Interviewer: What is the target, and where does the binder sit?

Designer: It is SdhE, an FAD assembly factor from Burkholderiales. The binder, a nanobody, sits against helices and neighbouring loops. All structures and binding outcomes here are predictions, with no affinity measurements behind them.

Interviewer: The target sequence is: MTPPAAPSALPPQGGAPSGPAEPDPRRLLGSTDLSRLKWRCRRGLLENDLFIERFFQRHEASLTNRHADGMAVLMDLADNDLLDLLLCRREPEGELHRPEVIEVLGMLRARPPASAPAAP

The starting nanobody, numbered sequentially rather than by an antibody scheme, is: QVQLQESGGGLVQAGGSLRLSCAASGSISSINVMGWYRQAPGKQRELVAVIVDGGTNYADSVKGRFTISRDNAKNTVYLQMDSLRPEDTAVYYCNAKNHGPYYQEYWGQGTQVTVSS

Predicted complex (target, then binder):
């Protein structure tokens, strides 16, 4: 891409101009993109759906384009592979060893407090 | 590791303004989401506002009246509350999150805001 190289030597998509503009990974998801992400994440095994529901209940107001990218990678997995990651039976390796995937996996794995009083 | 201290709550008449502050201290370098929640008596805690590097988000009930902002030099987040209404009466809690492989979430102790008619 730049000094030294020109853009898109990597299949970037993190690139500067001259390719299609990449969404800023730090930008909050708009309501349309959030709804599309939630719809894309609804499927499969009941245990997976419980983790995903809690994730959105807790985090949806603060999700960014980077989070959507990480979630998309996880949602392409088969249900049992995703569940193994959610239950910490496996750690992300190979193509899953990406910062955006590791970030959202950590958020998915976190559990809310039990039915304790609302305030700490 | 992270401590949050709220301040700025109090009693105010409807239509008035308050500014809440939340100072973060401790191991704050990993904090990337900060926000305000509130809990009225008998109600569940609800999101009020959140700030990340890429923007802000607000509950519909406060849009246009409340503004969240952040002073990174002071590690402090603010909630400017204008045009206050009695239904804004609640304990307001600061929240901070580390979105990473070792997710952690921190809460302040809360500050009371009371809006009288």
């Amino acid at each position: 891409m730049t000094p030294p190289a020109a853009p898109s030597a990597l299949p970037p998509q993190g690139g500067a101009p001259s390719g299609p503009a990449e969404p800023d990974p730090r930008r909050l998801l708009g309501s349309t993109d959030l709804s599309r992400l939630k719809w894309r994440c609804r499927r499969g095994l009941l245990e997976n759906d419980l983790f995903i529901e809690r994730f959105f209940q807790r985090h949806e107001a603060s999700l960014t384009n980077r989070h959507a990218d990480g979630m998309a990678v996880l949602m392409d997995l088969a249900d049992n592979d995703l569940l193994d990651l959610l239950l910490c039976r496996r750690e992300p390796e190979g193509e899953l060893h990406r910062p955006e995937v590791i970030e959202v996996l950590g958020m998915l794995r976190a559990r809310p407090p039990a039915s304790a009083p609302a305030a700490p | 590791q992270v401590q949050l201290q709220e301040s700025g709550g109090g009693l105010v008449q409807a239509g008035g303004s308050l500014r809440l502050s939340c100072a973060a201290s401790g191991s704050i370098s990993s904090i990337n989401v900060m926000g305000w929640y509130r809990q009225a008596p008998g109600k569940q805690r609800e999101l009020v506002a959140v700030i990340v590097d890429g923007g802000t988000n607000y509950a519909d009930s406060v849009k246009g009246r409340f503004t969240i902002s952040r002073d990174n030099a002071k590690n402090t987040v603010y909630l400017q509350m204008d045009s206050l209404r009695p239904e804004d009466t609640a304990v307001y809690y600061c929240n901070a999150k580390n979105h990473g492989p070792y997710y952690q979430e921190y809460w302040g102790q809360g500050t009371q805001v009371t809006v009288s008619s």

How do they meet?

Designer: The binder's CDR2 lies against target residues R26, L28 and A61, while CDR1 touches S62. CDR3 reaches the target's R58, H59, H67, E103 and M107. Each round is compared with the parent sequence, the best design so far.

Interviewer: What does the binder change V52D do?

Designer: It scores far below the parent. V52 in CDR2 rests on the target's L28, and with aspartate no reliable complex emerges. A charge is probably costly against that greasy side chain.

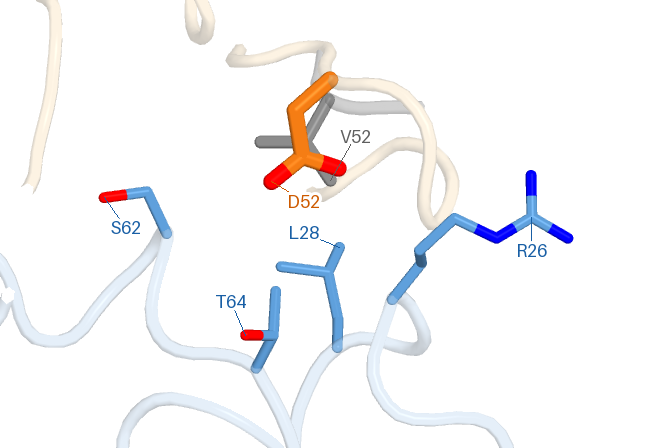
V52D is overlaid on the parent pose near target R26, L28, S62 and T64, with the old side chain gray, the new orange and the target blue. Throughout, dashed lines are the polar contacts of just the one model drawn; only those that persist from model to model count as bonds in the text.

Interviewer: And H99Y with Y103F, in CDR3?

Designer: The pair scores above the parent and is carried forward. H99 hydrogen-bonds to the target's H67; Y99 bonds to S62 instead, while lying against H67, E103 and M107. F103 keeps the tyrosine's contacts with target H59, M107 and A110 and adds R58. Broader aromatic packing may outweigh the hydrogen bonds lost elsewhere, though neither change can take sole credit.

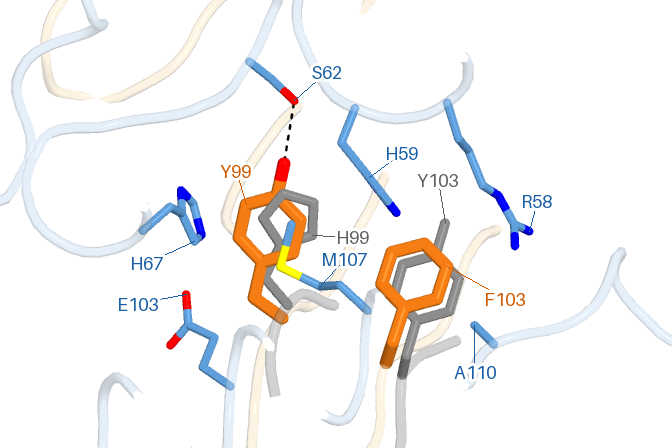
H99Y and Y103F appear with target R58, H59, S62, H67 and M107.

Interviewer: What about V33I with G100F?

Designer: Together they are expected to hurt badly. V33 in CDR1 touches the target's S62, and G100 in CDR3 grazes E103. The variant has no dependable pose; added bulk at either position could be responsible.

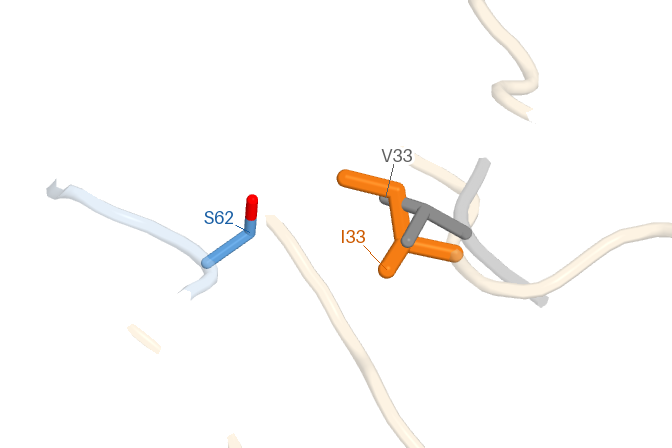
V33I is shown beside target S62.

Interviewer: How does N57D fare in CDR2?

Designer: It scores well below the parent. N57 hydrogen-bonds to the backbone of target A61, whereas D57 only brushes L28. Aspartate lacks the amide's hydrogen-bond donor, which plausibly explains the loss.

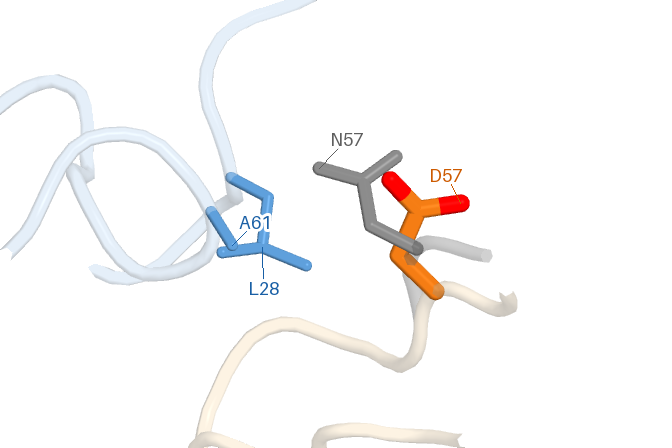
N57D is shown with target L28 and A61.

Interviewer: Suppose N57D comes with V52I, Y99S and F103M?

Designer: That scores far below the parent too. No convincing pose remains to replace the old contacts with target L28, A61 and the helices. N57D already hurts alone, so this says little about the others.

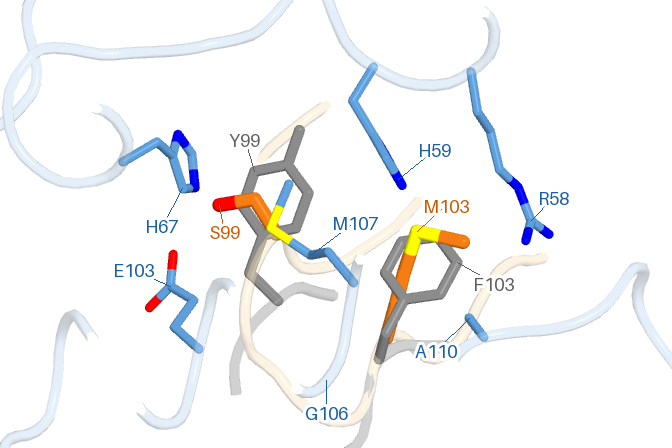
F103M and Y99S are overlaid on the parent pose near target R58, H59, H67 and M107.

Interviewer: What happens with V52T?

Designer: It is expected to help, and joins the parent sequence. Threonine touches the target's L28 more lightly than valine and skims S62, while the binder's G54 gains a backbone hydrogen bond with L28. Keeping valine's branched shape with an uncharged hydroxyl may let the loop settle better.

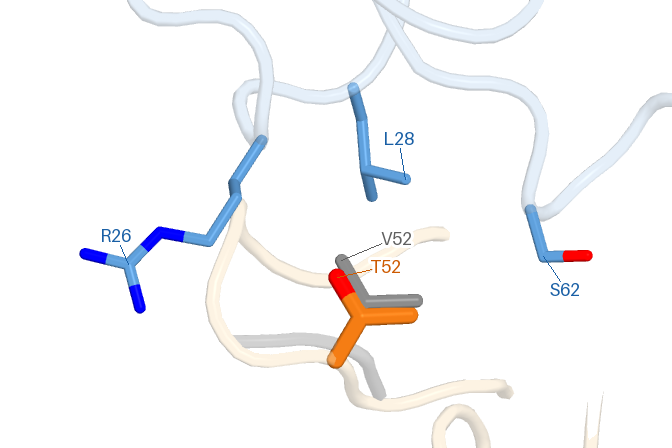
V52T appears with target R26, L28 and S62.

Interviewer: And D53I with N57R?

Designer: They score below the parent. In CDR2, I53 leans on the target's R26, which aspartate hardly reaches. R57 keeps a bond to the A61 backbone, adds bonds to the L29 and E60 backbones, and lies against L28. However, binder F103 loses target M107, and binder E105 loses its salt bridge to R58. The CDR2 gains may come at CDR3's expense.

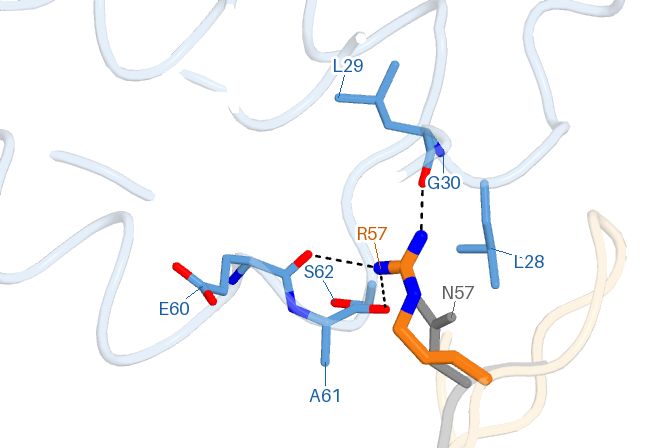
N57R is shown with target L28, L29, E60 and A61.

Interviewer: How about D53S, N57F, K97H and F103W together?

Designer: This set scores above the parent, and all four are kept. The pose shifts. S53 gives up a faint touch on target R26, F57 trades the hydrogen bond to A61 for packing, and H97 rests on R58 where lysine met H59. W103 leaves H59 and M107 to spread across R54, R58 and A110 through P113. The binder's N98 gains hydrogen bonds to R58, although the E105 salt bridge goes. Tryptophan's broad ring plausibly suits those arginines and prolines, but the gain belongs to the set.

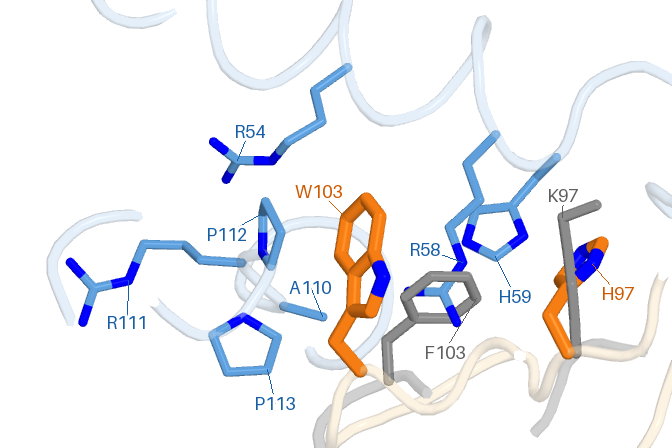
F103W and K97H appear near target R54, R58 and A110 through P113, with the old binder overlaid on the new pose.

Interviewer: What does T52S do?

Designer: It is expected to hurt considerably. In the shifted pose T52 sits against the target's L28, which serine scarcely reaches. Binder H97 and N98 also lose their hold on R58. The methyl-bearing branch shared by threonine and valine seems to matter.

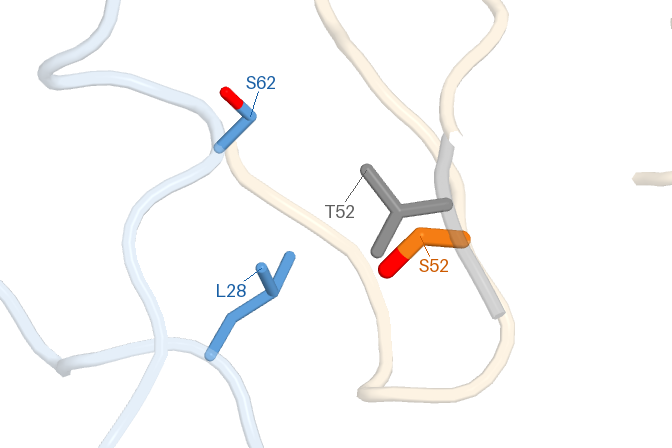
T52S is shown with target L28 and S62.

Interviewer: And Y102W, in CDR3?

Designer: It scores far below the parent. Y102 only grazes the target's A110, and tryptophan finds no stable partner. That small difference hardly explains the drop, but binder H97 and N98 also lose contacts with R58, suggesting a disturbed loop.

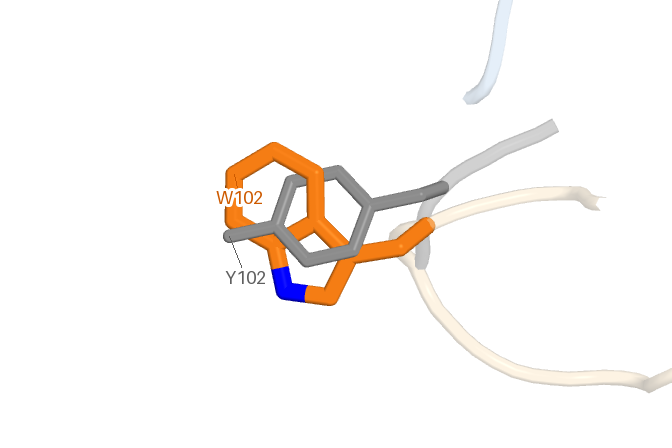
Y102W is shown with no target residue close enough to draw.

Interviewer: What of T52K, Y99F, P101D and Y102L?

Designer: The combination is expected to hurt greatly, and yields no trustworthy pose. It puts charges where T52 meets target L28 and P101 meets G106, removes the Y99 hydroxyl that bonds to the S62 backbone, and replaces the ring near A110. Any of these could contribute.

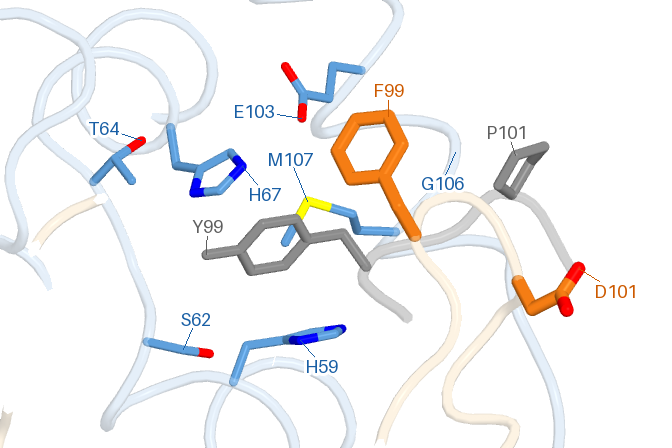
Y99F and P101D are overlaid on the parent pose near target S62, H67, G106 and M107.

Interviewer: How do G55V and W103M fare?

Designer: They score far below the parent, with no settled complex. Methionine probably cannot cover tryptophan's patch around target R58 and P112. Valine may also strain CDR2, where G55 just reaches L28.

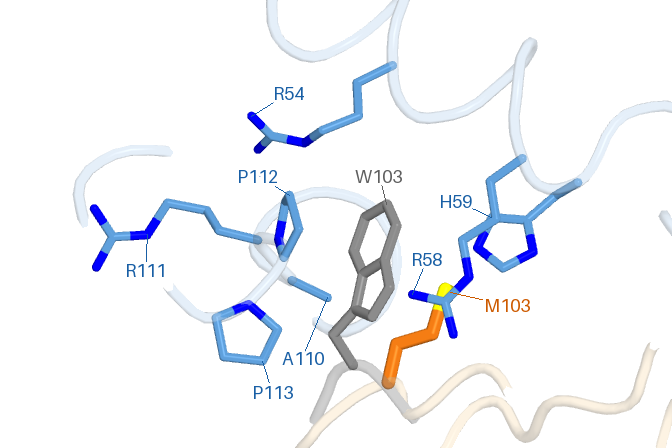
W103M is overlaid on the parent pose near target R54, R58 and A110 through P113.

Interviewer: And G54D with W103Y?

Designer: That pair is expected to hurt substantially, and the pose moves. G54 shares a backbone hydrogen bond with target L28; D54 instead touches R26 and sits near the like-charged D24. Y103 meets only H59 and A110, giving up the arginines and prolines. Repulsion and lost coverage are both plausible causes, though tyrosine does serve here in the starting design.

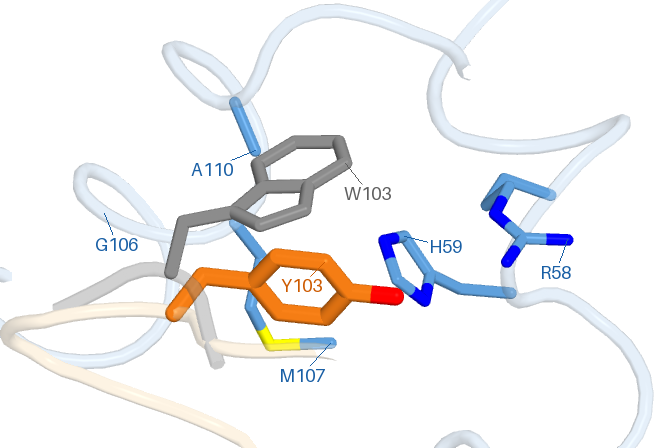
W103Y appears near target R58, H59 and A110, with the old binder overlaid on the new pose.

Interviewer: What about Y99E alone?

Designer: It scores far below the parent. Y99 hydrogen-bonds to target H59 through its own backbone, bonds to the backbone of S62, and nestles against S62, H67 and M107. With glutamate, no credible pose forms. It lacks the ring and brings negative charge near the target's E103.

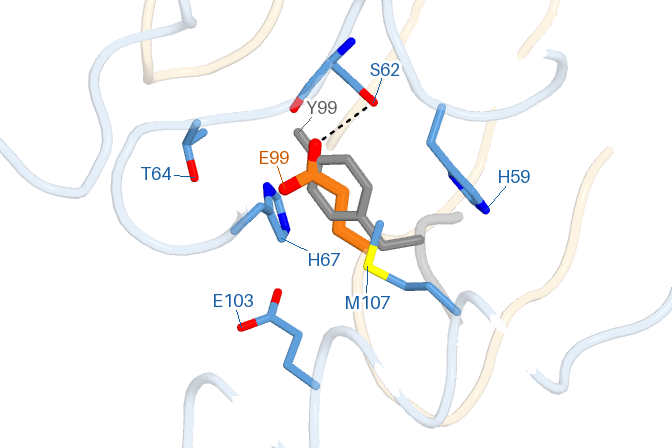
Y99E is shown with target H59, S62, H67, E103 and M107.

Interviewer: Suppose V33S, F57L, Y102D and Q104D are combined?

Designer: They are expected to hurt severely, leaving the binder's placement uncertain. Smaller side chains face target S62 and A61, and CDR3 gains acids where Y102 skims A110 and the Q104 backbone bonds to R58. Their effects cannot be separated.

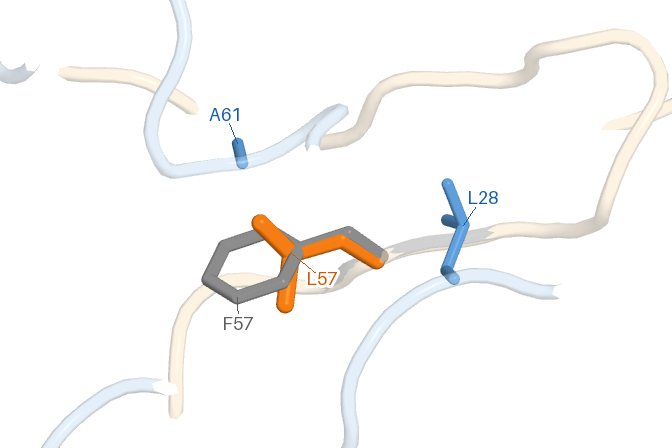
F57L is overlaid on the parent pose beside target L28 and A61.

Interviewer: And Y99A?

Designer: Alanine scores far below the parent and gives no reliable pose. It adds no charge, so losing tyrosine's reach to target S62, H67 and M107 appears damaging in itself.

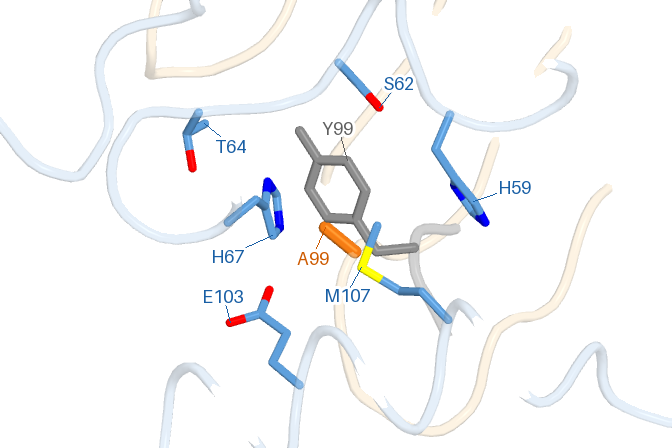
Y99A appears with target H59, S62, H67 and M107.

Interviewer: What do V50I, G54L, Y99L and Y102F do?

Designer: They score far below the parent, again without a dependable complex. CDR2 gains bulk where V50 meets target A61 and G54 bonds with L28, while CDR3 loses the ring at 99 and the hydroxyl at 102. Crowding or lost packing could explain it, but no change is isolated.

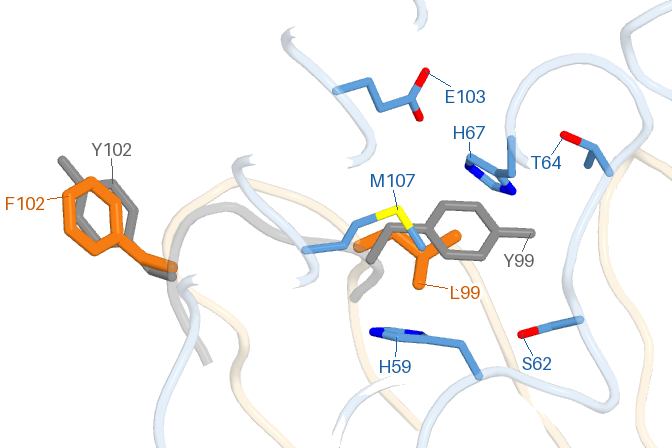
Y99L and Y102F are overlaid on the parent pose near target S62, H67 and M107.

Interviewer: Which design comes out best overall?

Designer: The one carrying V52T, D53S, N57F, K97H, H99Y and tryptophan at 103. It scores far above the start, with a confidently predicted interface.

Its sequence is: QVQLQESGGGLVQAGGSLRLSCAASGSISSINVMGWYRQAPGKQRELVAVITSGGTFYADSVKGRFTISRDNAKNTVYLQMDSLRPEDTAVYYCNAHNYGPYWQEYWGQGTQVTVSS

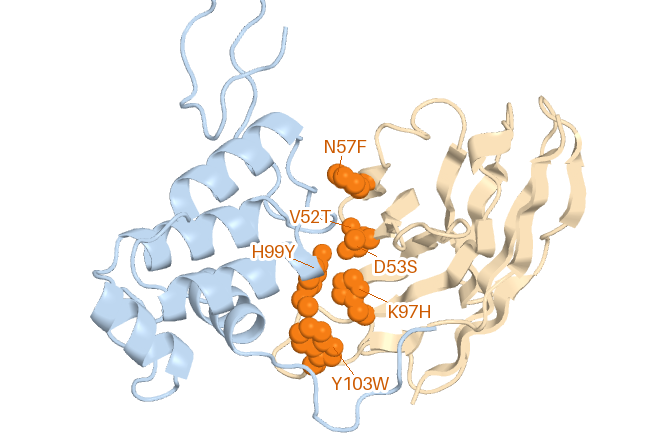
The final complex shows the target in pale blue, the binder in pale orange and the changed side chains as orange spheres.

Interviewer: So what does this target want from a binder?

Designer: The predictions favor aromatic anchors in CDR3: tyrosine at 99 against target S62, H67 and M107, and tryptophan at 103 across R54, R58 and A110 through P113. Binder H97, N98 and Q104 hold R58 through packing and hydrogen bonds. In CDR2, they favor a small, branched, uncharged residue at 52, preferably threonine, against target L28, with G54 bonding to its backbone and F57 resting on A61. The support for H97, F57 and W103 comes from combined changes.

They disfavor aspartate at 52 or 57, serine at 52, glutamate or alanine at 99, and tryptophan at 102. Replacing the glycines at 54, 55 or 100 also looks risky, though that is only seen alongside other changes.